# Shaping a minibinder against a Pseudomonas aeruginosa copper-binding protein

The target, a copper-binding protein from Pseudomonas aeruginosa: MKTRYLYATLLLALTFGAQAETMPGMAMEDMQTQQAAATATAEGTVKAIAPDRASITVAHGAVPTLRWPPMTMRFKITPEQSHGLTVGDRVTFDFRVDAGAASIVAIRRQ

The starting minibinder, 68 residues long: ERRFKFFFDSDDGQEIQIQILEVIINNKGKLSKEDIKYLKKTIREYVEKYGDLEEFKDMEEYLDKLAQ

This is the structural model for those sequences.
């Protein structure tokens, strides 16, 4: 691969540094500089579960902390985390975005 | 006019979705109609190469809304 994707991913090079609060307050802050390596929370409906159960597709509501609109997105998950999930389930889940990938941290049916 | 560079060397549709979201967020609605057209073209190139994903439908609809 070439080095082309260094350009697009710099903004996603978020570290999982300390989590303080939300990240939207970037006004004339002072210590609001901690960024969103943090876990975000969403709610949604499971639309698909990969055959190997290593990813799920969720139609989720807005994620204000990341300024994401409501959207259908695929999330990486483990088989243990996906245990008992079924297409059509309403879920609340925490996830992390690292280097262009979104991974489930915790998930539960509502 | 800005050019956005994307990469999707694999069938990981999550990667391209997140890249497009970051462009949208970092430009705070200052995307031109030409920029929106380019983003939609990028999605279609992915679909042509790796296959359609239902989740792109919502993303294309959102992009259409931004272009209004």
């Amino acid at each position: 691969m070439k080095t082309r994707y260094l350009y697009a991913t710099l903004l996603l090079a978020l570290t999982f540094g300390a989590q303080a609060e939300t990240m939207p307050g970037m006004a004339m802050e002072d210590m609001q500089t901690q960024q969103a390596a943090a876990t975000a929370t969403a709610e949604g409906t499971v639309k698909a579960i990969a055959p190997d159960r290593a990813s799920i597709t969720v139609a989720h509501g807005a994620v204000p902390t990341l300024r994401w609109p409501p959207m259908t997105m695929r999330f990486k998950i483990t088989p243990e985390q996906s245990h008992g999930l079924t297409v059509g389930d309403r879920v609340t889940f925490d996830f992390r975005v690292d280097a262009g990938a979104a991974s489930i941290v915790a998930i539960r049916r509502q | 006019e800005r050019r956005f560079k994307f990469f999707f060397d694999s069938d990981d549709g999550q990667e391209i979705q997140i890249q497009i979201l970051e462009v949208i967020i970092n430009n705070k609605g200052k995307l031109s109609k030409e920029d929106i057209k380019y983003l939609k073209k990028t999605i279609r190139e992915y679909v042509e190469k790796y296959g359609d994903l239902e989740e792109f439908k919502d993303m294309e609809e959102y992009l259409d809304k931004l272009a209004q």

The site spans target residues T65 to R74 and a neighboring patch from V97 to A102. It offers nonpolar side chains such as W68, M71 and M73, positive charges at R67 and R74, and backbone available for hydrogen bonds. The starting binder meets it mainly with Q14, Q17, I18, L21 and I25 on helix 1, and E55, D58, M59 and Y62 on helix 3.

All structures and all effects on binding described here are computed rather than measured. Each mutant is made from the current lead, the best design so far, and compared with it.

## F7N + E22A + N26K

Does F7N + E22A + N26K improve on the starting design? No, predicted binding is on a par. Binder position 7 lies in a loop, and 22 and 26 in helix 1. None holds a steady target contact before or after, which may explain the tie, although binder I18 newly touches target W68. The starting design stays.

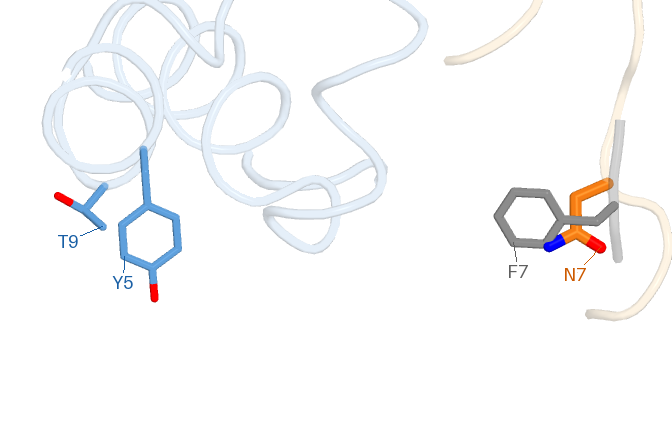
F7N is shown near target Y5 and T9, with the old side chain gray, the new one orange and target residues blue. Here and below, any dashes link polar atoms that lie close in one sampled model; some don't hold up in repeat predictions, and the text doesn't count them.

## F7N

True or false: F7N alone binds less tightly than the current lead? False; computed binding is roughly equal. Neither the aromatic ring nor the small amide engages the target steadily, so this loop position seems to contribute little. The substitution is set aside.

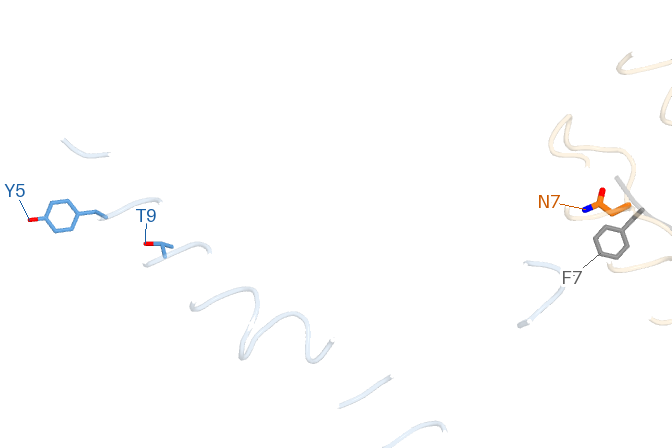
F7N is shown with target Y5 and T9.

## I25Y

Is binding impaired by I25Y? Not at all; it is predicted to be enhanced. On helix 1, isoleucine rests against target R67 and W68, whereas tyrosine reaches target L66. The binder shifts, and its K28 and Y62 gain backbone-mediated hydrogen bonds with target R67, while its Q14 and Q17 lose those to target A102 and T72. The longer aromatic side chain may settle the binder more favorably at this end of the site. This mutant becomes the current lead.

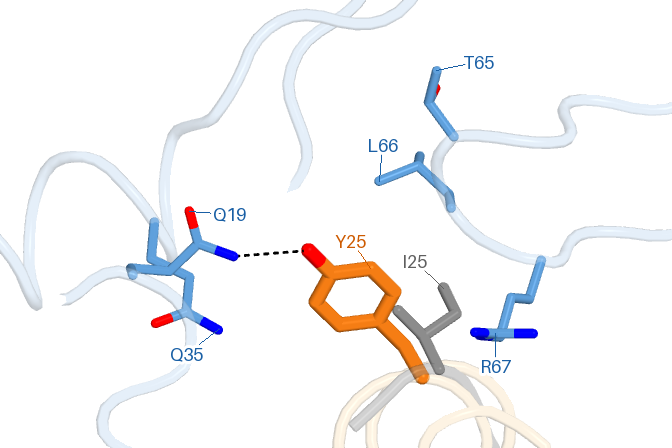
I25Y is shown with target Q19, Q35, T65, L66 and R67, the old binder overlaid on the new pose.

## E15I + K28R

Does E15I + K28R make the binder stickier? No, it is modelled as less sticky. Binder position 15, in helix 1, only grazes target G100 either way. In the following loop, K28 gives up its backbone hydrogen bond with target R67, and the new arginine sits close to that positive side chain. Repulsion is a plausible cost, but the substitutions are not separated and the pose also moves. Both are dropped.

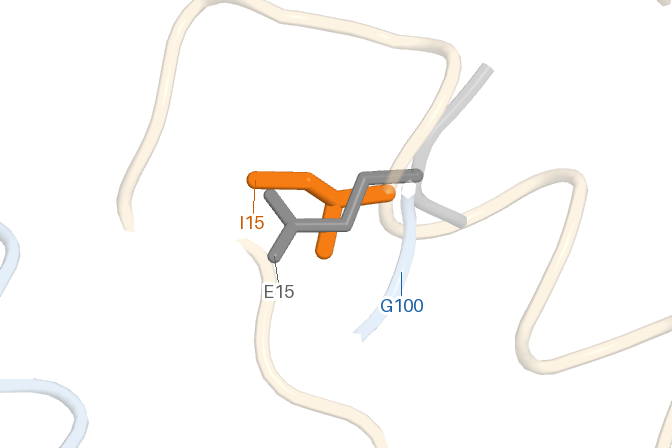
E15I is shown beside target G100, the old binder overlaid on the new pose.

## Q14N

If the Q14N mutant were built, would it beat the current lead? Most likely yes, by prediction. Asparagine keeps this helix 1 position against target R74 and preserves the hydrogen bond to its backbone, while letting go of target M73. As the binder adjusts, its Q17 meets target M73 and its I18 meets target A102. An amide shorter by one carbon may make the same bond while seating the helix better. Q14N is carried forward.

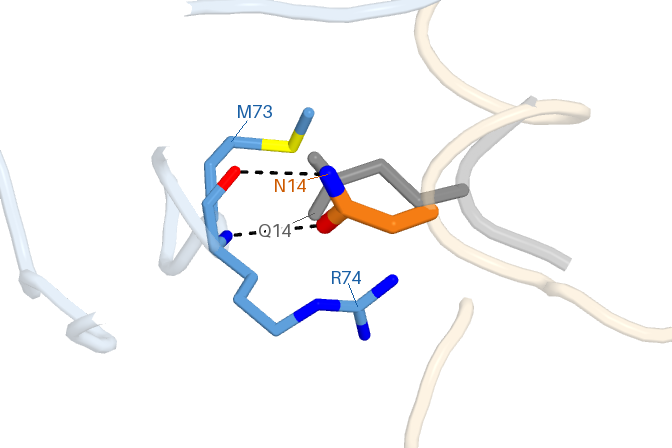
Q14N is shown with target M73 and R74.

## Y25A

How does Y25A change affinity? It is expected to lower it. In the current lead, the tyrosine lies against target Q35, L66 and R67. Alanine reaches only R67, through packing and a backbone hydrogen bond, and binder Y62 loses its own bond to that residue. New contacts from binder L21 and D58 apparently cannot make up for the ring's broad surface. Tyrosine stays.

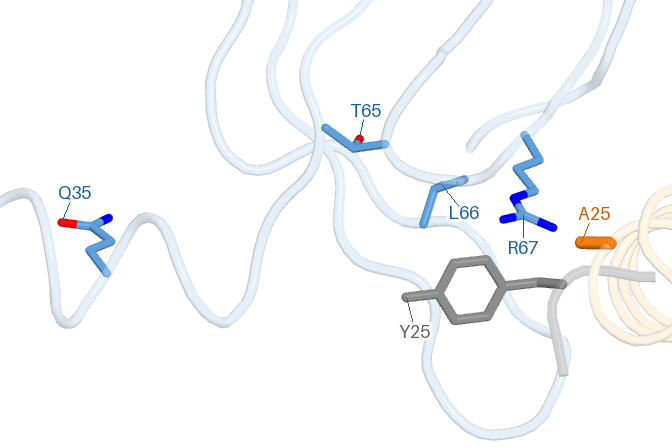
Y25A is shown with target Q35, T65, L66 and R67.

## E15R

Compared with the current lead, does E15R improve binding? No, predicted binding declines sharply. Glutamate and arginine both merely brush target G100, and the shifted binder even gains a hydrogen bond from its D58 to the backbone of target T72. The contacts do not explain the loss, though reversing the charge could matter at longer range. E15 is retained.

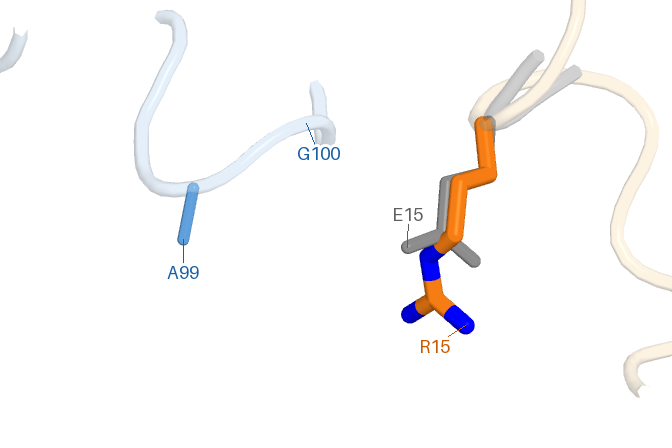
E15R is shown with target A99 and G100.

## Q17A + Y25R

True or false: Q17A + Y25R binds less tightly than the current lead? True, it is predicted to bind less tightly. On helix 1, alanine scarcely reaches target M73, where glutamine makes good contact. Arginine still meets target L66 but loses the tyrosine's contacts with target Q35 and R67. Either loss of packing could be responsible, despite a new contact between binder M59 and target M71. Neither substitution is kept.

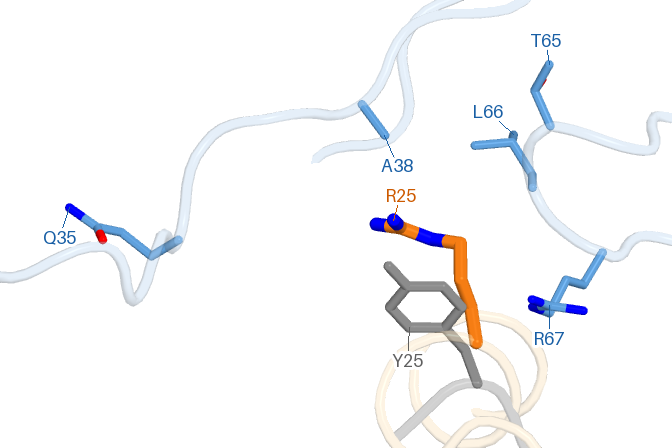
Y25R is shown with target Q35, A38, T65, L66 and R67.

## Q19R + N26E

Is binding impaired by Q19R + N26E? No, the modelled binding is enhanced. Binder Q19 only skims target G100, while the longer arginine lies against target A99 and G100 and donates a hydrogen bond to the A99 backbone. Farther along helix 1, position 26 has no lasting contact in either form. The arginine's reach is the visible candidate, but the gain belongs to the pair, and both enter the current lead.

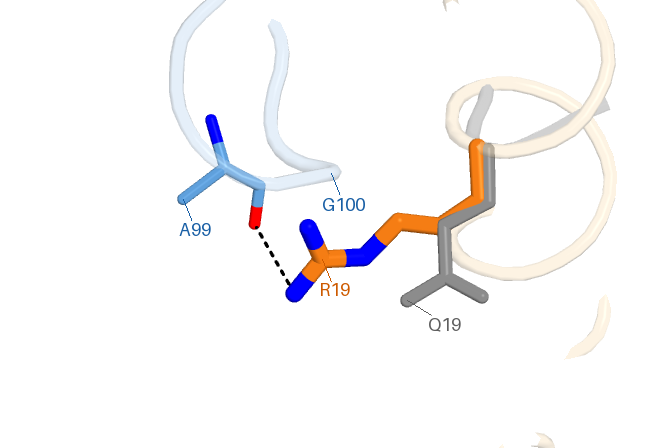
Q19R is shown with target A99 and G100.

## E1P

Does E1P make the binder stickier? No, it is computed to be about equally sticky. The pose moves, but the binder's first residue, in a loop, has no stable partner on the target as glutamate or proline. Its charge and flexibility seem unimportant, and the current lead is unchanged.

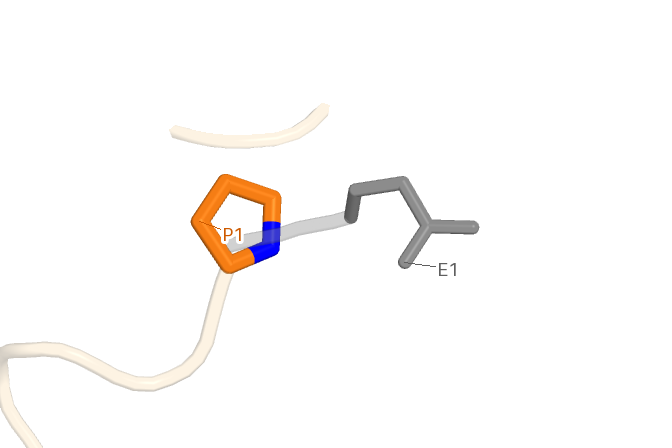
E1P is shown with the old binder overlaid on the new pose and no target residue near enough to draw.

## R2P + I16L + E22Q

Would R2P + I16L + E22Q, if built, beat the current lead? Most likely yes, according to the prediction. Binder positions 2, in a loop, and 16, in helix 1, make no persistent target contact before or after. Binder E22 by now touches target V97 and hydrogen-bonds to the G100 backbone, and glutamine gives this up. The binder shifts, and its R19 also releases target A99. These losses do not account for an improvement, and no substitution can be singled out. All three are carried forward.

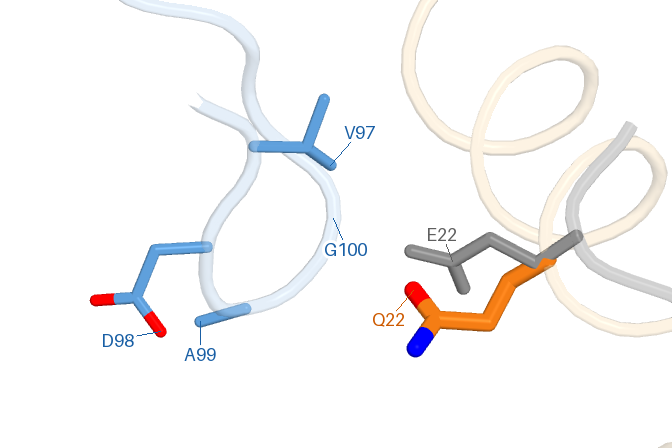
E22Q is shown with target V97, D98, A99 and G100.

## Q17H + I18L + R19M

How does Q17H + I18L + R19M change affinity? The prediction is that it falls. Along helix 1, histidine keeps the contact with target M73, and leucine keeps the isoleucine's partners while adding target W68. Methionine leaves target G100 for target L6, and binder E15 also loses its hold on G100. A poorer fit against that target loop may outweigh the added packing, though the individual effects are unknown. The mutant is discarded.

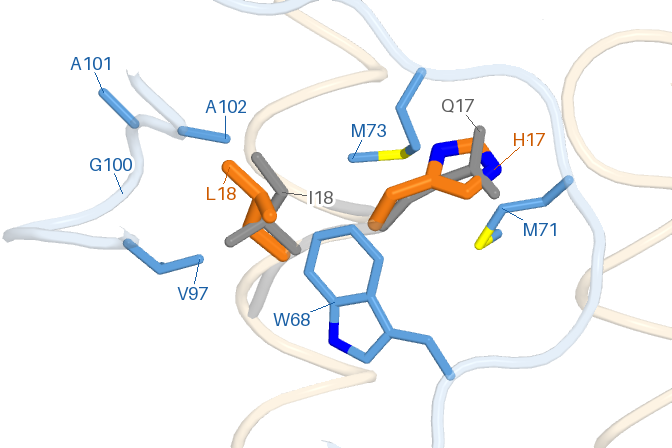
I18L and Q17H are shown with target W68, M71, M73, V97 and G100 to A102, the old binder overlaid on the new pose.

## N14G

Does N14G improve binding over the current lead? No, computed binding drops steeply. Glycine hardly reaches target R74, losing the asparagine's packing and its hydrogen bond to the backbone. Glycine also tends to loosen helices, which may add to the cost. The shifted binder gains a salt bridge from its E55 to target R74, apparently too little to compensate. N14 stays.

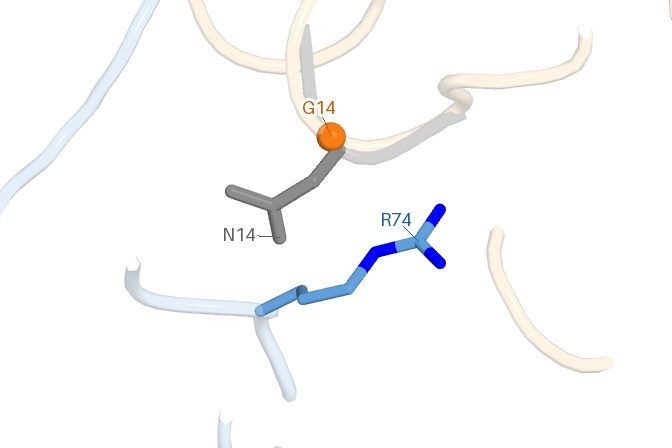
N14G is shown with target R74, the old binder overlaid on the new pose.

## L21I + I24P + Y62D

True or false: L21I + I24P + Y62D binds less tightly than the current lead? True, and by a wide predicted margin. Beforehand, binder L21 rests on target W68 and M71, binder I24 grazes target R67, and binder Y62 touches target P69 while bonding to the R67 backbone. The mutant cannot be placed reliably, so its contacts are unknown. Proline may disrupt helix 1, isoleucine may fit poorly, and aspartate removes an aromatic ring from helix 3. None is kept.

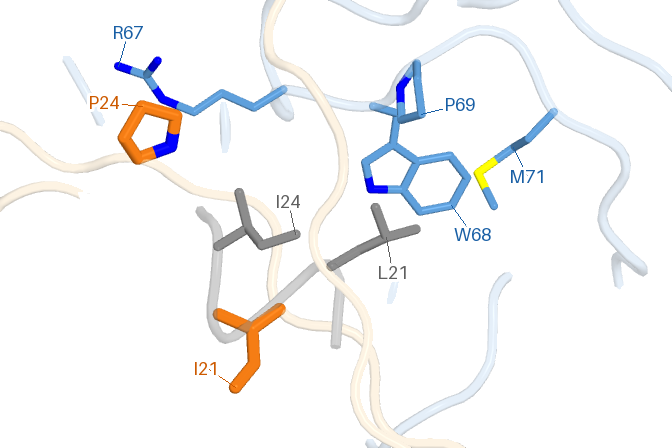
L21I and I24P are shown with target R67, W68, P69 and M71, the mutant overlaid on the earlier design's pose.

## Y25L + Y62I

Is binding impaired by Y25L + Y62I? Yes, it is predicted to be severely impaired. Leucine keeps contact with target R67 but loses target L66. Isoleucine still meets target P69 but has no hydroxyl to offer the R67 backbone. Binder K28 also loses its backbone hydrogen bond with R67, which the current lead has regained. Nonpolar bulk alone seems unable to replace this pair of tyrosines, and both stay.

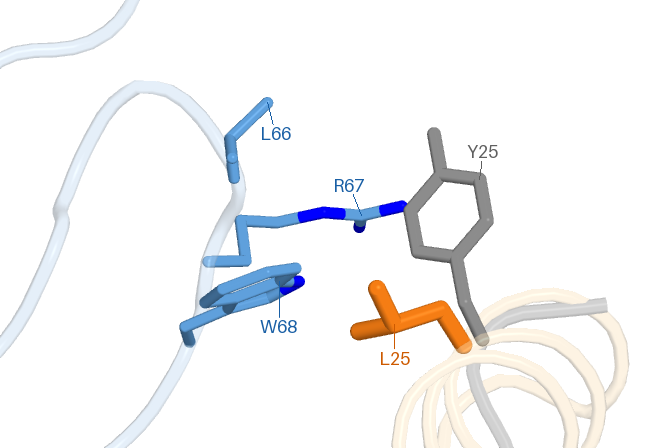
Y25L is shown with target L66, R67 and W68, the old binder overlaid on the new pose.

## L21V

Does L21V make the binder stickier? No, it is expected to be far less sticky. Valine touches target W68 and M71 just as leucine does. Elsewhere, binder Q17 gains a hydrogen bond to the backbone of target T72, and binder K28 loses its bond with target R67. The contacts hardly explain so large a drop, but the shorter, beta-branched valine may fill the space less well and favor the helix less. Leucine is retained.

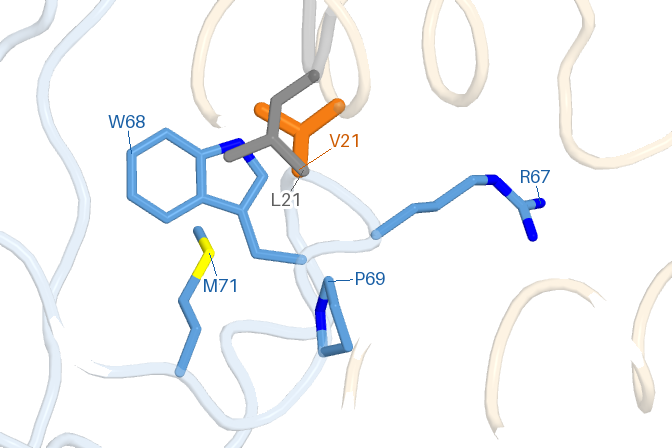
L21V is shown with target R67, W68, P69 and M71.

## D12P + L21R + D58Y

If built, would D12P + L21R + D58Y beat the current lead? Probably not; it is predicted to fall far short. Proline removes the binder loop's salt bridge to target R74. Arginine brings a charge against the largely nonpolar target W68, M71 and M73. On helix 3, tyrosine trades the aspartate's contact with target M71 for target T57 and T72. The binder adopts a different pose, and any of these substitutions could contribute. All are rejected.

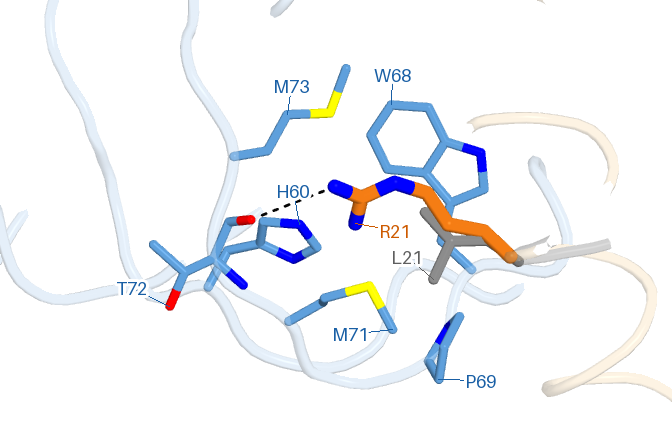
L21R is shown with target H60, W68, P69, M71, T72 and M73, the old binder overlaid on the new pose.

## The resulting design

The best design overall carries R2P + Q14N + I16L + Q19R + E22Q + I25Y + N26E. It is predicted to bind far better than the start, and its interface is modelled with confidence.

Its sequence: EPRFKFFFDSDDGNELQIRILQVIYENKGKLSKEDIKYLKKTIREYVEKYGDLEEFKDMEEYLDKLAQ

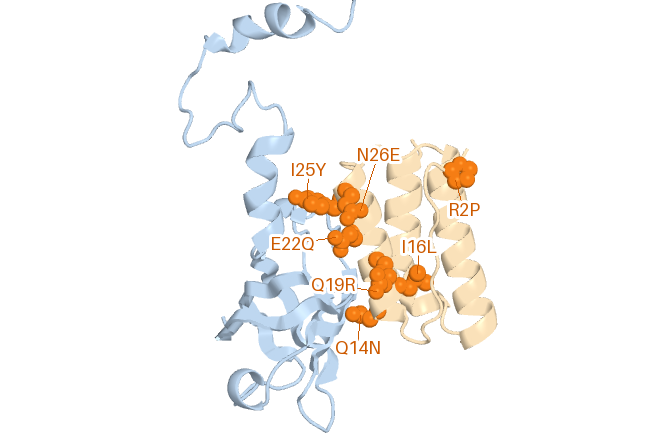
The final complex is shown with the target pale blue, the binder pale orange and side chains that differ from the start as orange spheres.

## What this target wants from a binder

The predictions favor a nonpolar center on helix 1, with binder L21 against target W68 and M71, and binder I18 against target M73 and G100 to A102. Shape appears to matter at 21, where even valine is costly. Binder Q17 and D58 add packing on target M73 and M71, respectively.

At one end, they favor a short amide at binder position 14, bonded to the backbone of target R74, while binder D12 pairs with that arginine's charge. At the other, they favor tyrosine at binder position 25, covering target L66 and R67. Binder Y62 lies on target P69 and, with binder K28, supplies hydrogen bonds to R67. Near target G100, they favor keeping binder E15 and R19. The evidence is firmest for binder positions 14, 15, 21 and 25, each changed on its own.

The predictions argue against glycine at binder position 14, arginine at 15, and smaller side chains at 21 or 25. More tentatively, they discourage a charge in the nonpolar center, proline within helix 1, arginine at 28 and loss of the tyrosine at 62.